# Nanobody design against an alphaproteobacterial glutamate--tRNA ligase

Target, glutamate--tRNA ligase from Alphaproteobacteria (possibly a single domain): MTPVIEDAAFAAAALELLPETIDADAWSAWTSAVKDKTGAKGKGLFMPLRLILTGQAHGPDMAAMIPLIGRERMIQRLKGETA

Starting nanobody (numbered sequentially, like the target): QVKLEESGGGSVQTGGSLRLTCAASGRTLGSYVMGWFRQAPGKEREFVSGIYGDGDILGYADSVKGRFTISRDNAKNTVDLQMNSLKPEDTAIYYCAASSSDGDTILASLYTYWGQGTQVTVSS

Modelled complex:
């Protein structure tokens, strides 16, 4: 999967804030932290993260998806690496 | 599995107010765009209002702007629709819906989970 990164500074901030454990609550906690750090909200918060992590504008619930993607691949995708 | 249940419907006179609540079970709503739709007899289901997982408002249908307010409480796992200055044309079954899409989610086809609906009747 090749990540879609439209804003490198946003992706870097999101990477810095990535939780150590990607469990069922990680999406909510992570997106809240990214919102607080970057000021992004609504579509401008959630769509860029979906594009980075899945390369697609639509798909399954991200909270359920990220434990399946796994932290290592999320890190790679947030860095812009094919993973 | 997200299960959605609407409440707060009923009958009210023109100019009155109602507050609809959508409660979820099975999963937390915080990762979903939540929407309210309505369907009057003989008409297609139409978008009323939507709200992103973080509480940022997606939008309102032109016909309800200034009269309806959408809000969410992720701690209570609920989404509310405060309906003020009600008109007979607001008479419909109101549906709560959840979407995992993160875009401008105004089309009913983008919503995966639906409640059974609650009747709102506004008399003149």
């Amino acid at each position: 999967m090749t990540p879609v990164i439209e804003d490198a500074a946003f992706a870097a901030a999101a990477l810095e804030l990535l939780p150590e454990t990607i469990d069922a609550d990680a999406w909510s906690a992570w997106t809240s932290a990214v919102k607080d750090k970057t000021g992004a909200k609504g579509k401008g918060l959630f769509m860029p993260l979906r594009l980075i992590l899945t390369g697609q504008a639509h798909g399954p619930d991200m909270a359920a998806m990220i434990p399946l993607i796994g932290r290592e691949r999320m890190i790679q995708r947030l860095k812009g690496e094919t993973a | 599995q997200v299960k959605l249940e609407e409440s707060g419907g009923g009958s009210v006179q023109t100019g009155g107010s109602l507050r609809l609540t959508c409660a979820a079970s099975g999963r937390t709503l915080g990762s979903y765009v939540m929407g309210w739709f309505r369907q009057a007899p003989g008409k297609e289901r139409e978008f009323v209002s939507g709200i992103y997982g973080d509480g940022d408002i997606l939008g309102y249908a032109d016909s309800v702007k200034g009269r309806f307010t959408i809000s969410r409480d992720n701690a209570k796992n609920t989404v509310d629709l405060q309906m003020n200055s009600l008109k007979p044309e607001d008479t419909a079954i109101y549906y709560c819906a959840a979407s995992s899409s993160d875009g401008d989610t105004i089309l009913a086809s983008l919503y995966t989970y639906w409640g059974q609906g609650t009747q709102v009747t506004v008399s003149s």

All structures, and every verdict on whether a change helped, harmed or preserved binding, came from computation rather than measurement.

## CDR2 and the edge of CDR1

The first variant combined G53L and D56T in CDR2 and was predicted to strengthen binding greatly. Glycine had only grazed the target's F46, whereas leucine rested against the ring. Threonine stayed beside target K41 and G42 but gave up the salt bridge to K41, and hydrogen bonds from the binder's S31, S100 and S101 rearranged. Added hydrophobic contact was a plausible source of the gain. Both replacements entered the current lead.

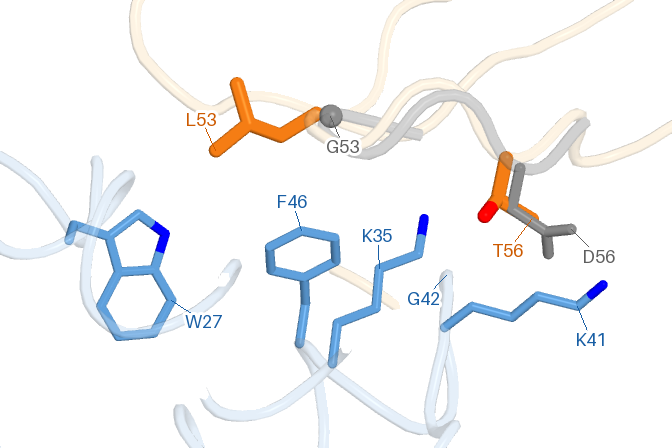
G53L and D56T near target K41, G42 and F46, with old side chains gray, new ones orange and target residues blue. Throughout, dashed lines are the polar contacts of just the one model drawn; the discussion ignores those that don't recur across predictions.

S31T in CDR1 with S101D in CDR3 ranked far lower. S31 had hydrogen-bonded to the target's D61 through both side chain and backbone, while threonine merely touched target A63. Aspartate at 101 traded a hydrogen bond to the target's A57 backbone for one to H58. The lost bonds to D61 may have outweighed new polar contacts elsewhere.

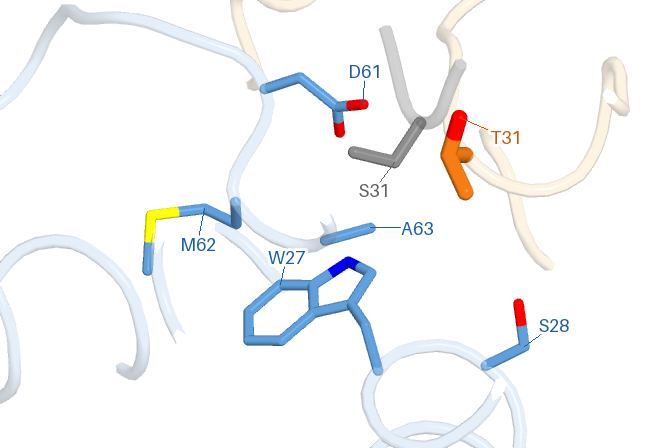
S31T beside target W27, D61 and A63.

G30H with T56W was much less likely to bind, by the model. The binder's G30 had lain at the fringe of target D61, and T56 against K41 and G42. No reliable pose emerged, so crowding by the larger side chains remained only a guess.

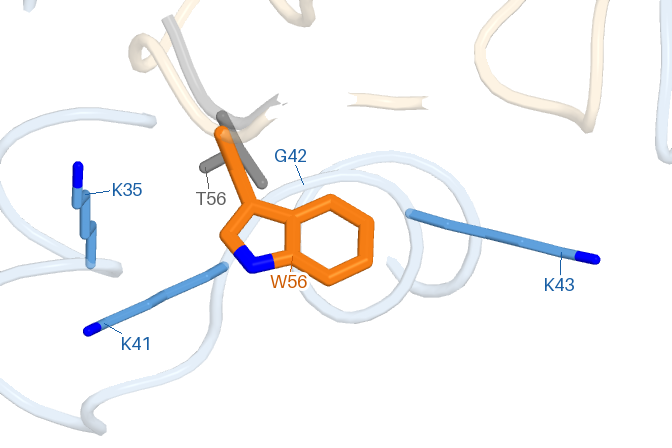
T56W beside target K35, K41, G42 and K43.

## CDR3 and the hydrophobic patch

T56D with D102F was predicted to be beneficial. Aspartate at 56 restored the salt bridge to target K41. At 102 in CDR3, aspartate had paired with target R50 while lying against F46 and M47. Phenylalanine surrendered that salt bridge but kept all those neighbours and reached W27 and M62, and the binder's L53 now met W27 too. An aromatic ring probably suited this largely nonpolar patch better than a charge, although the recovered bridge could also have contributed. This variant became the current lead.

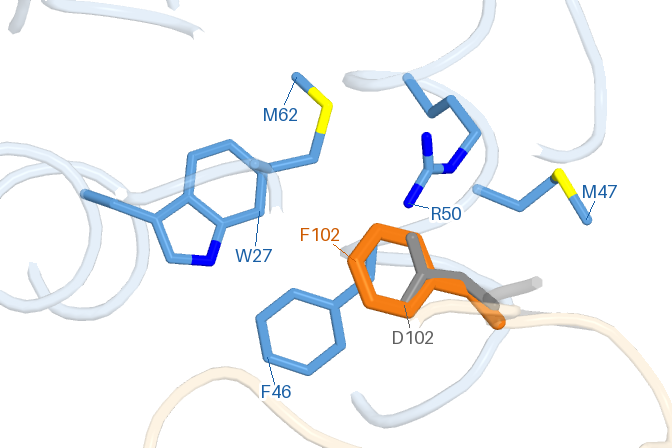
D102F among target W27, F46, M47, R50 and M62.

The modelled interaction got much weaker with S31R and G103Y. Arginine exchanged serine's hydrogen bond to target D61 for a salt bridge and also touched A63. Tyrosine leaned on target M47 and H58, where glycine had made little contact. These richer contacts did not explain the loss, though the CDR3 loop may have needed glycine's flexibility.

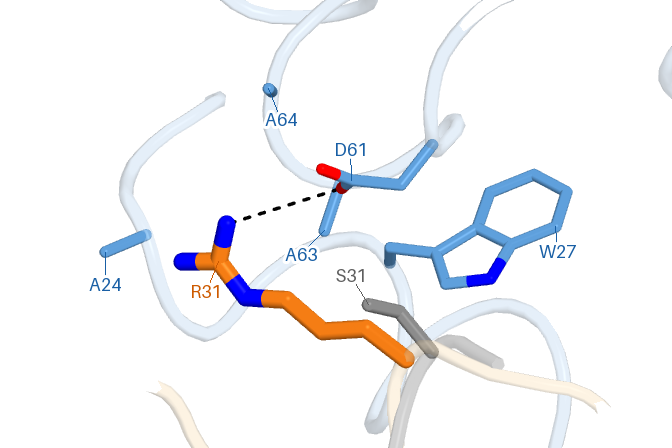
S31R near target D61, A63 and A64.

L53W and D54Y together ranked far lower, and the complex could not be placed with confidence. L53 had fitted against target W27 and F46, while D54 had formed a salt bridge with K35 and a hydrogen bond to the G42 backbone. Adjacent aromatics removed that charge and may have overfilled the space.

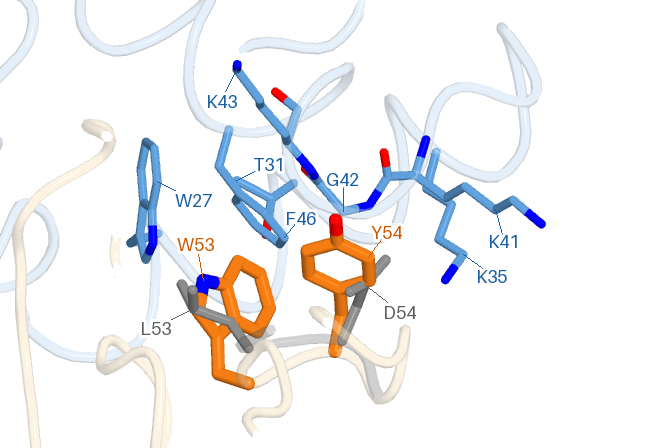
L53W and D54Y laid onto the earlier design's pose, near target W27, K35, G42 and F46.

S31A with L53M was predicted to be strongly deleterious. Alanine lacked the hydroxyl that had bonded to target D61, and methionine kept contact with F46 but lost W27. The binder's S100 also left target P60. Even modest replacements apparently mattered here, though the cost could not be divided between them.

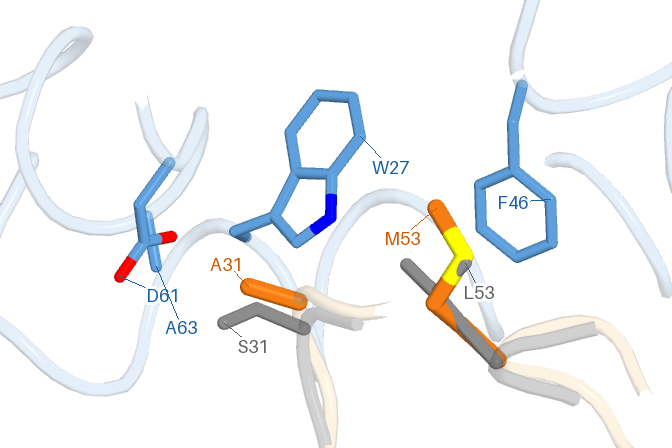
S31A and L53M near target W27, F46, D61 and A63.

## Polar contacts around the patch

Y52L and S100I made binding far less likely, by the model, and yielded no dependable pose. Y52 in CDR2 had covered target G42 and K43. S100 in CDR3 had touched P60 and hydrogen-bonded to R50 and the G59 backbone. Isoleucine offered no hydroxyl for such bonding, and leucine lacked tyrosine's broad face; either could have mattered.

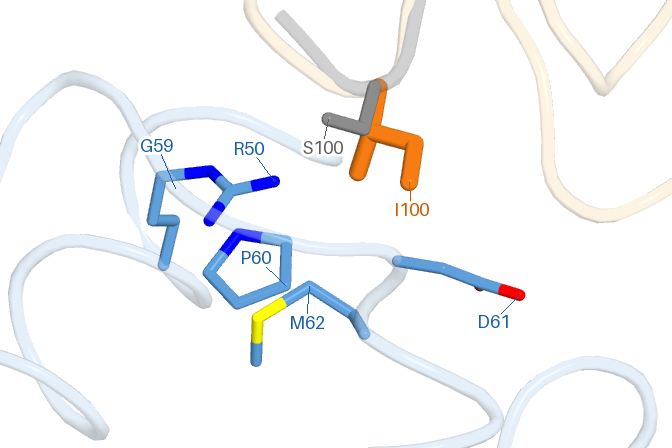
S100I laid onto the earlier design's pose, near target R50, G59, P60 and D61.

Y32N with D56Q was predicted to weaken binding sharply. The binder's Y32 had lain against target D61, and D56 had paired with K41. These replacements removed a ring and a charge, but the resulting pose was too uncertain to show new contacts.

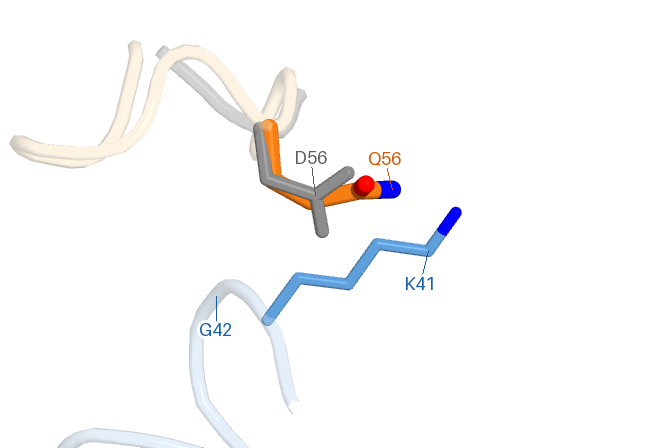
D56Q beside target K41 and G42.

D56Q paired with S101T also ranked far lower. Glutamine remained against target K41 and G42 without the salt bridge. Threonine touched target H58 but lost serine's hydrogen bond to it, and the binder's S100 slipped off P60. Since an earlier lead had tolerated a neutral residue at 56, the missing charge was probably not the whole explanation.

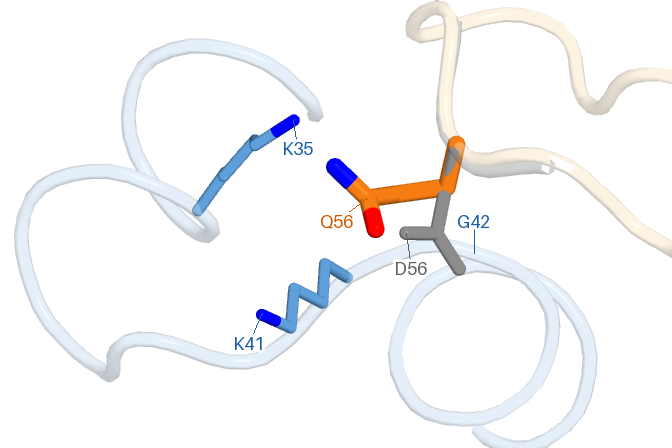
D56Q near target K35, K41 and G42.

With S31D and Y52H, the modelled interaction became much weaker and its geometry unclear. Aspartate put a negative charge where serine had bonded to the target's acidic D61, which suggested repulsion. Histidine offered a smaller, more polar ring to target G42 and K43.

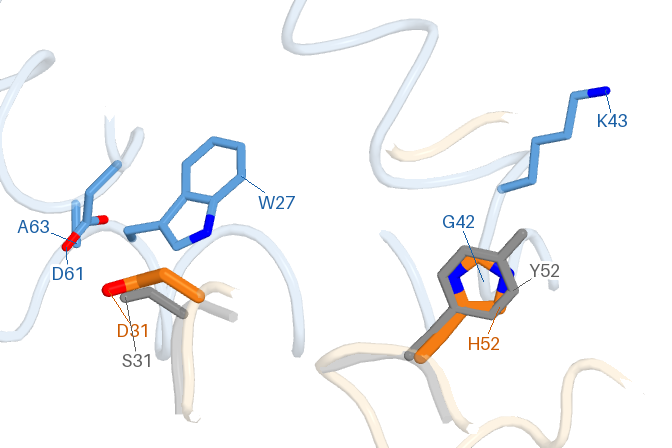
S31D and Y52H near target G42, K43, D61 and A63.

## The aromatic contacts and their CDR1 flank

R27Y with L53Y was predicted to be highly deleterious, and no trustworthy pose was found. The binder's R27 in CDR1 had supplied a salt bridge to target D61 that tyrosine could not form. At 53, tyrosine may have fitted target W27 and F46 less well than compact, branched leucine.

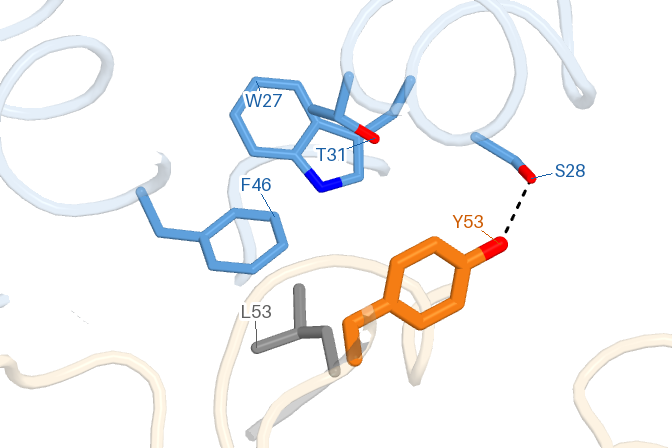
L53Y near target W27, S28 and F46.

D56W and F102Y ranked much lower, without a settled binding mode. Tryptophan removed the charge facing target K41, and tyrosine added a hydroxyl to the ring nestled among target W27, F46, M47 and M62. Burying that hydroxyl may have been costly, but tryptophan at 56 had already appeared in another poorly ranked variant.

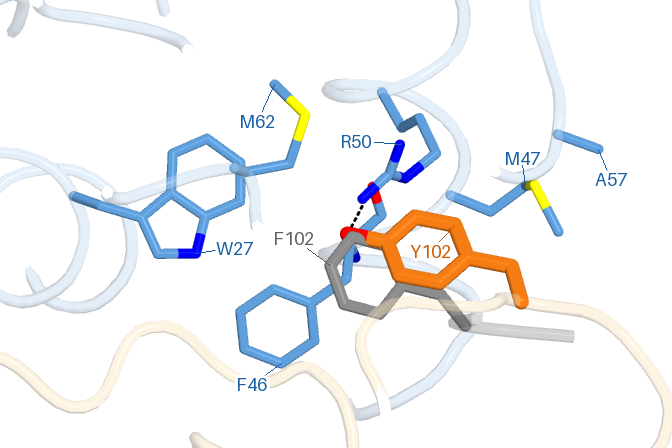
F102Y among target W27, F46, M47, R50 and M62.

The model rated R27K with F102W far less likely to bind and could not position it reliably. Lysine kept the positive charge that had paired with target D61, but with shorter reach and fewer hydrogen-bond donors. Tryptophan may have been too large for the patch that F102 had occupied.

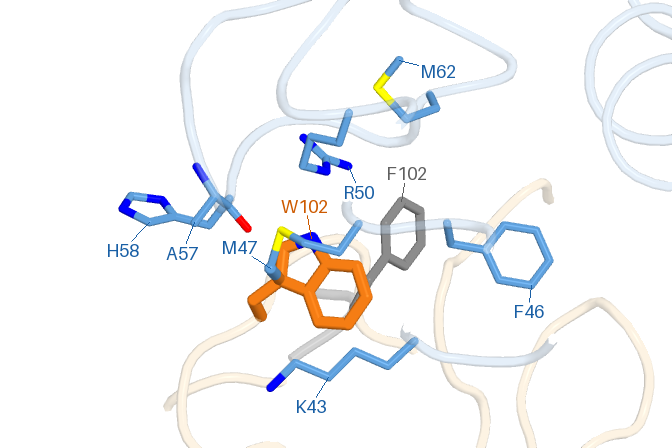
F102W near target F46, M47, R50 and M62.

L53G with F102L was predicted to weaken binding greatly. Glycine lost target W27 and scarcely reached F46. Leucine at 102 retained F46, M47 and R50 but fell short of W27 and M62, and the binder's D104 lost its salt bridge to target K43. Neither replaced position now reached W27, consistent with an underfilled patch.

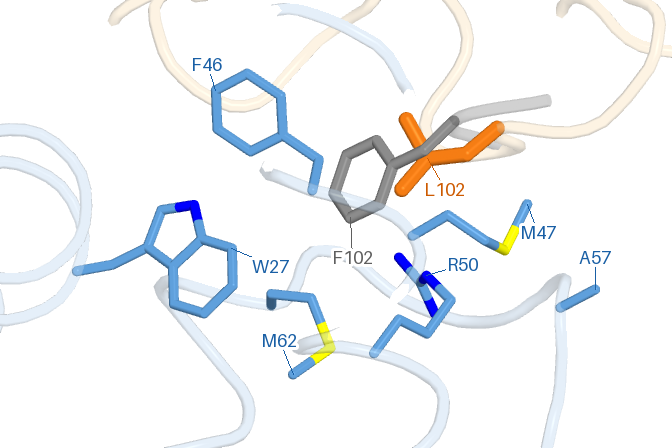
F102L among target W27, F46, M47, R50 and M62.

R27Y and S31Y made the modelled interaction far weaker and left the pose unresolved. They removed the arginine's salt bridge and the serine's hydrogen bond to target D61, and bulky rings presumably could not reproduce that arrangement.

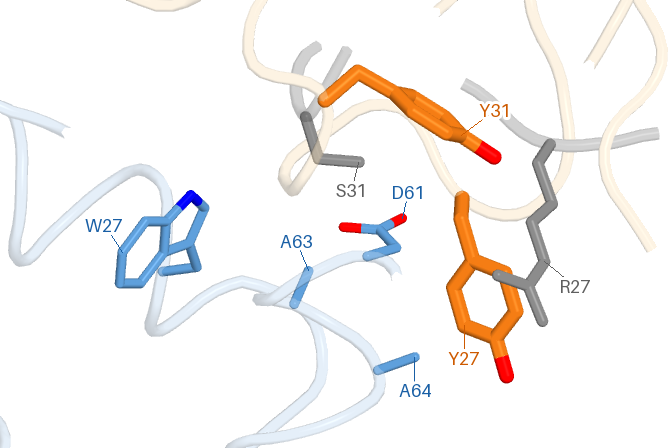
R27Y and S31Y near target W27, D61, A63 and A64.

Y32I with Y52S ranked far lower, again with no credible pose. The binder's tyrosines had lain against target D61 and against G42 and K43, respectively. The smaller side chains may have left these flanks poorly covered.

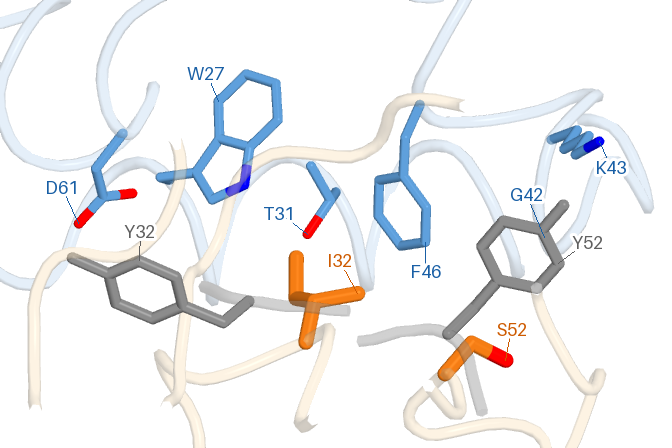
Y32I and Y52S near target G42, K43, F46 and D61.

## What the predictions favor

The best design overall came from the fourth variant and differed from the start only by G53L and D102F. It ranked far higher than the start, with a moderately confident predicted interface.

Final sequence: QVKLEESGGGSVQTGGSLRLTCAASGRTLGSYVMGWFRQAPGKEREFVSGIYLDGDILGYADSVKGRFTISRDNAKNTVDLQMNSLKPEDTAIYYCAASSSFGDTILASLYTYWGQGTQVTVSS

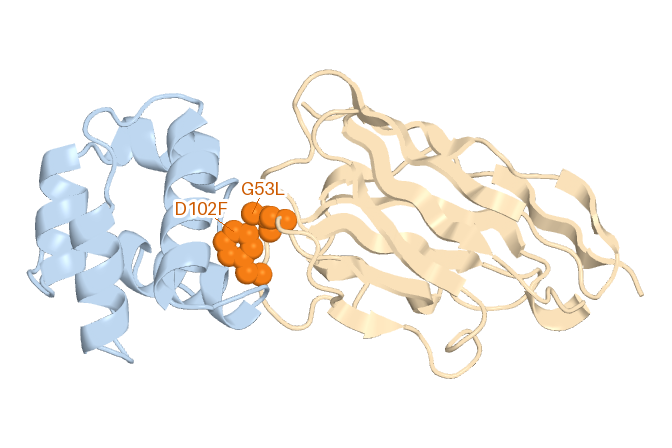
The whole final complex, with the target pale blue, the binder pale orange and side chains that differ from the start as orange spheres.

Because replacements always came in pairs, preferences at single positions remained inferences. The predictions favored a hydrophobic centre, with the binder's L53 against target W27 and F46, and its F102 spanning W27, F46, M47, R50 and M62. Variants that were larger, smaller or more polar at these positions ranked lower.

Around that centre, the favored binder offered acidic D54, D56 and D104 to target K35, K41 and K43, respectively, although the charge at 56 appeared negotiable. Its R27, S31 and Y32 met target D61 with a positive charge, a small hydroxyl and a ring. Its Y52 covered target G42 and K43, while serines at 100 and 101 bonded to target R50, G59 and H58.

The predictions argued against bulky aromatics at binder positions 53, 54 and 56, large side chains in place of G30 or G103, and removal of the flanking tyrosines. They also disfavored disturbing the binder's R27 or S31, as every variant that did so ranked far lower.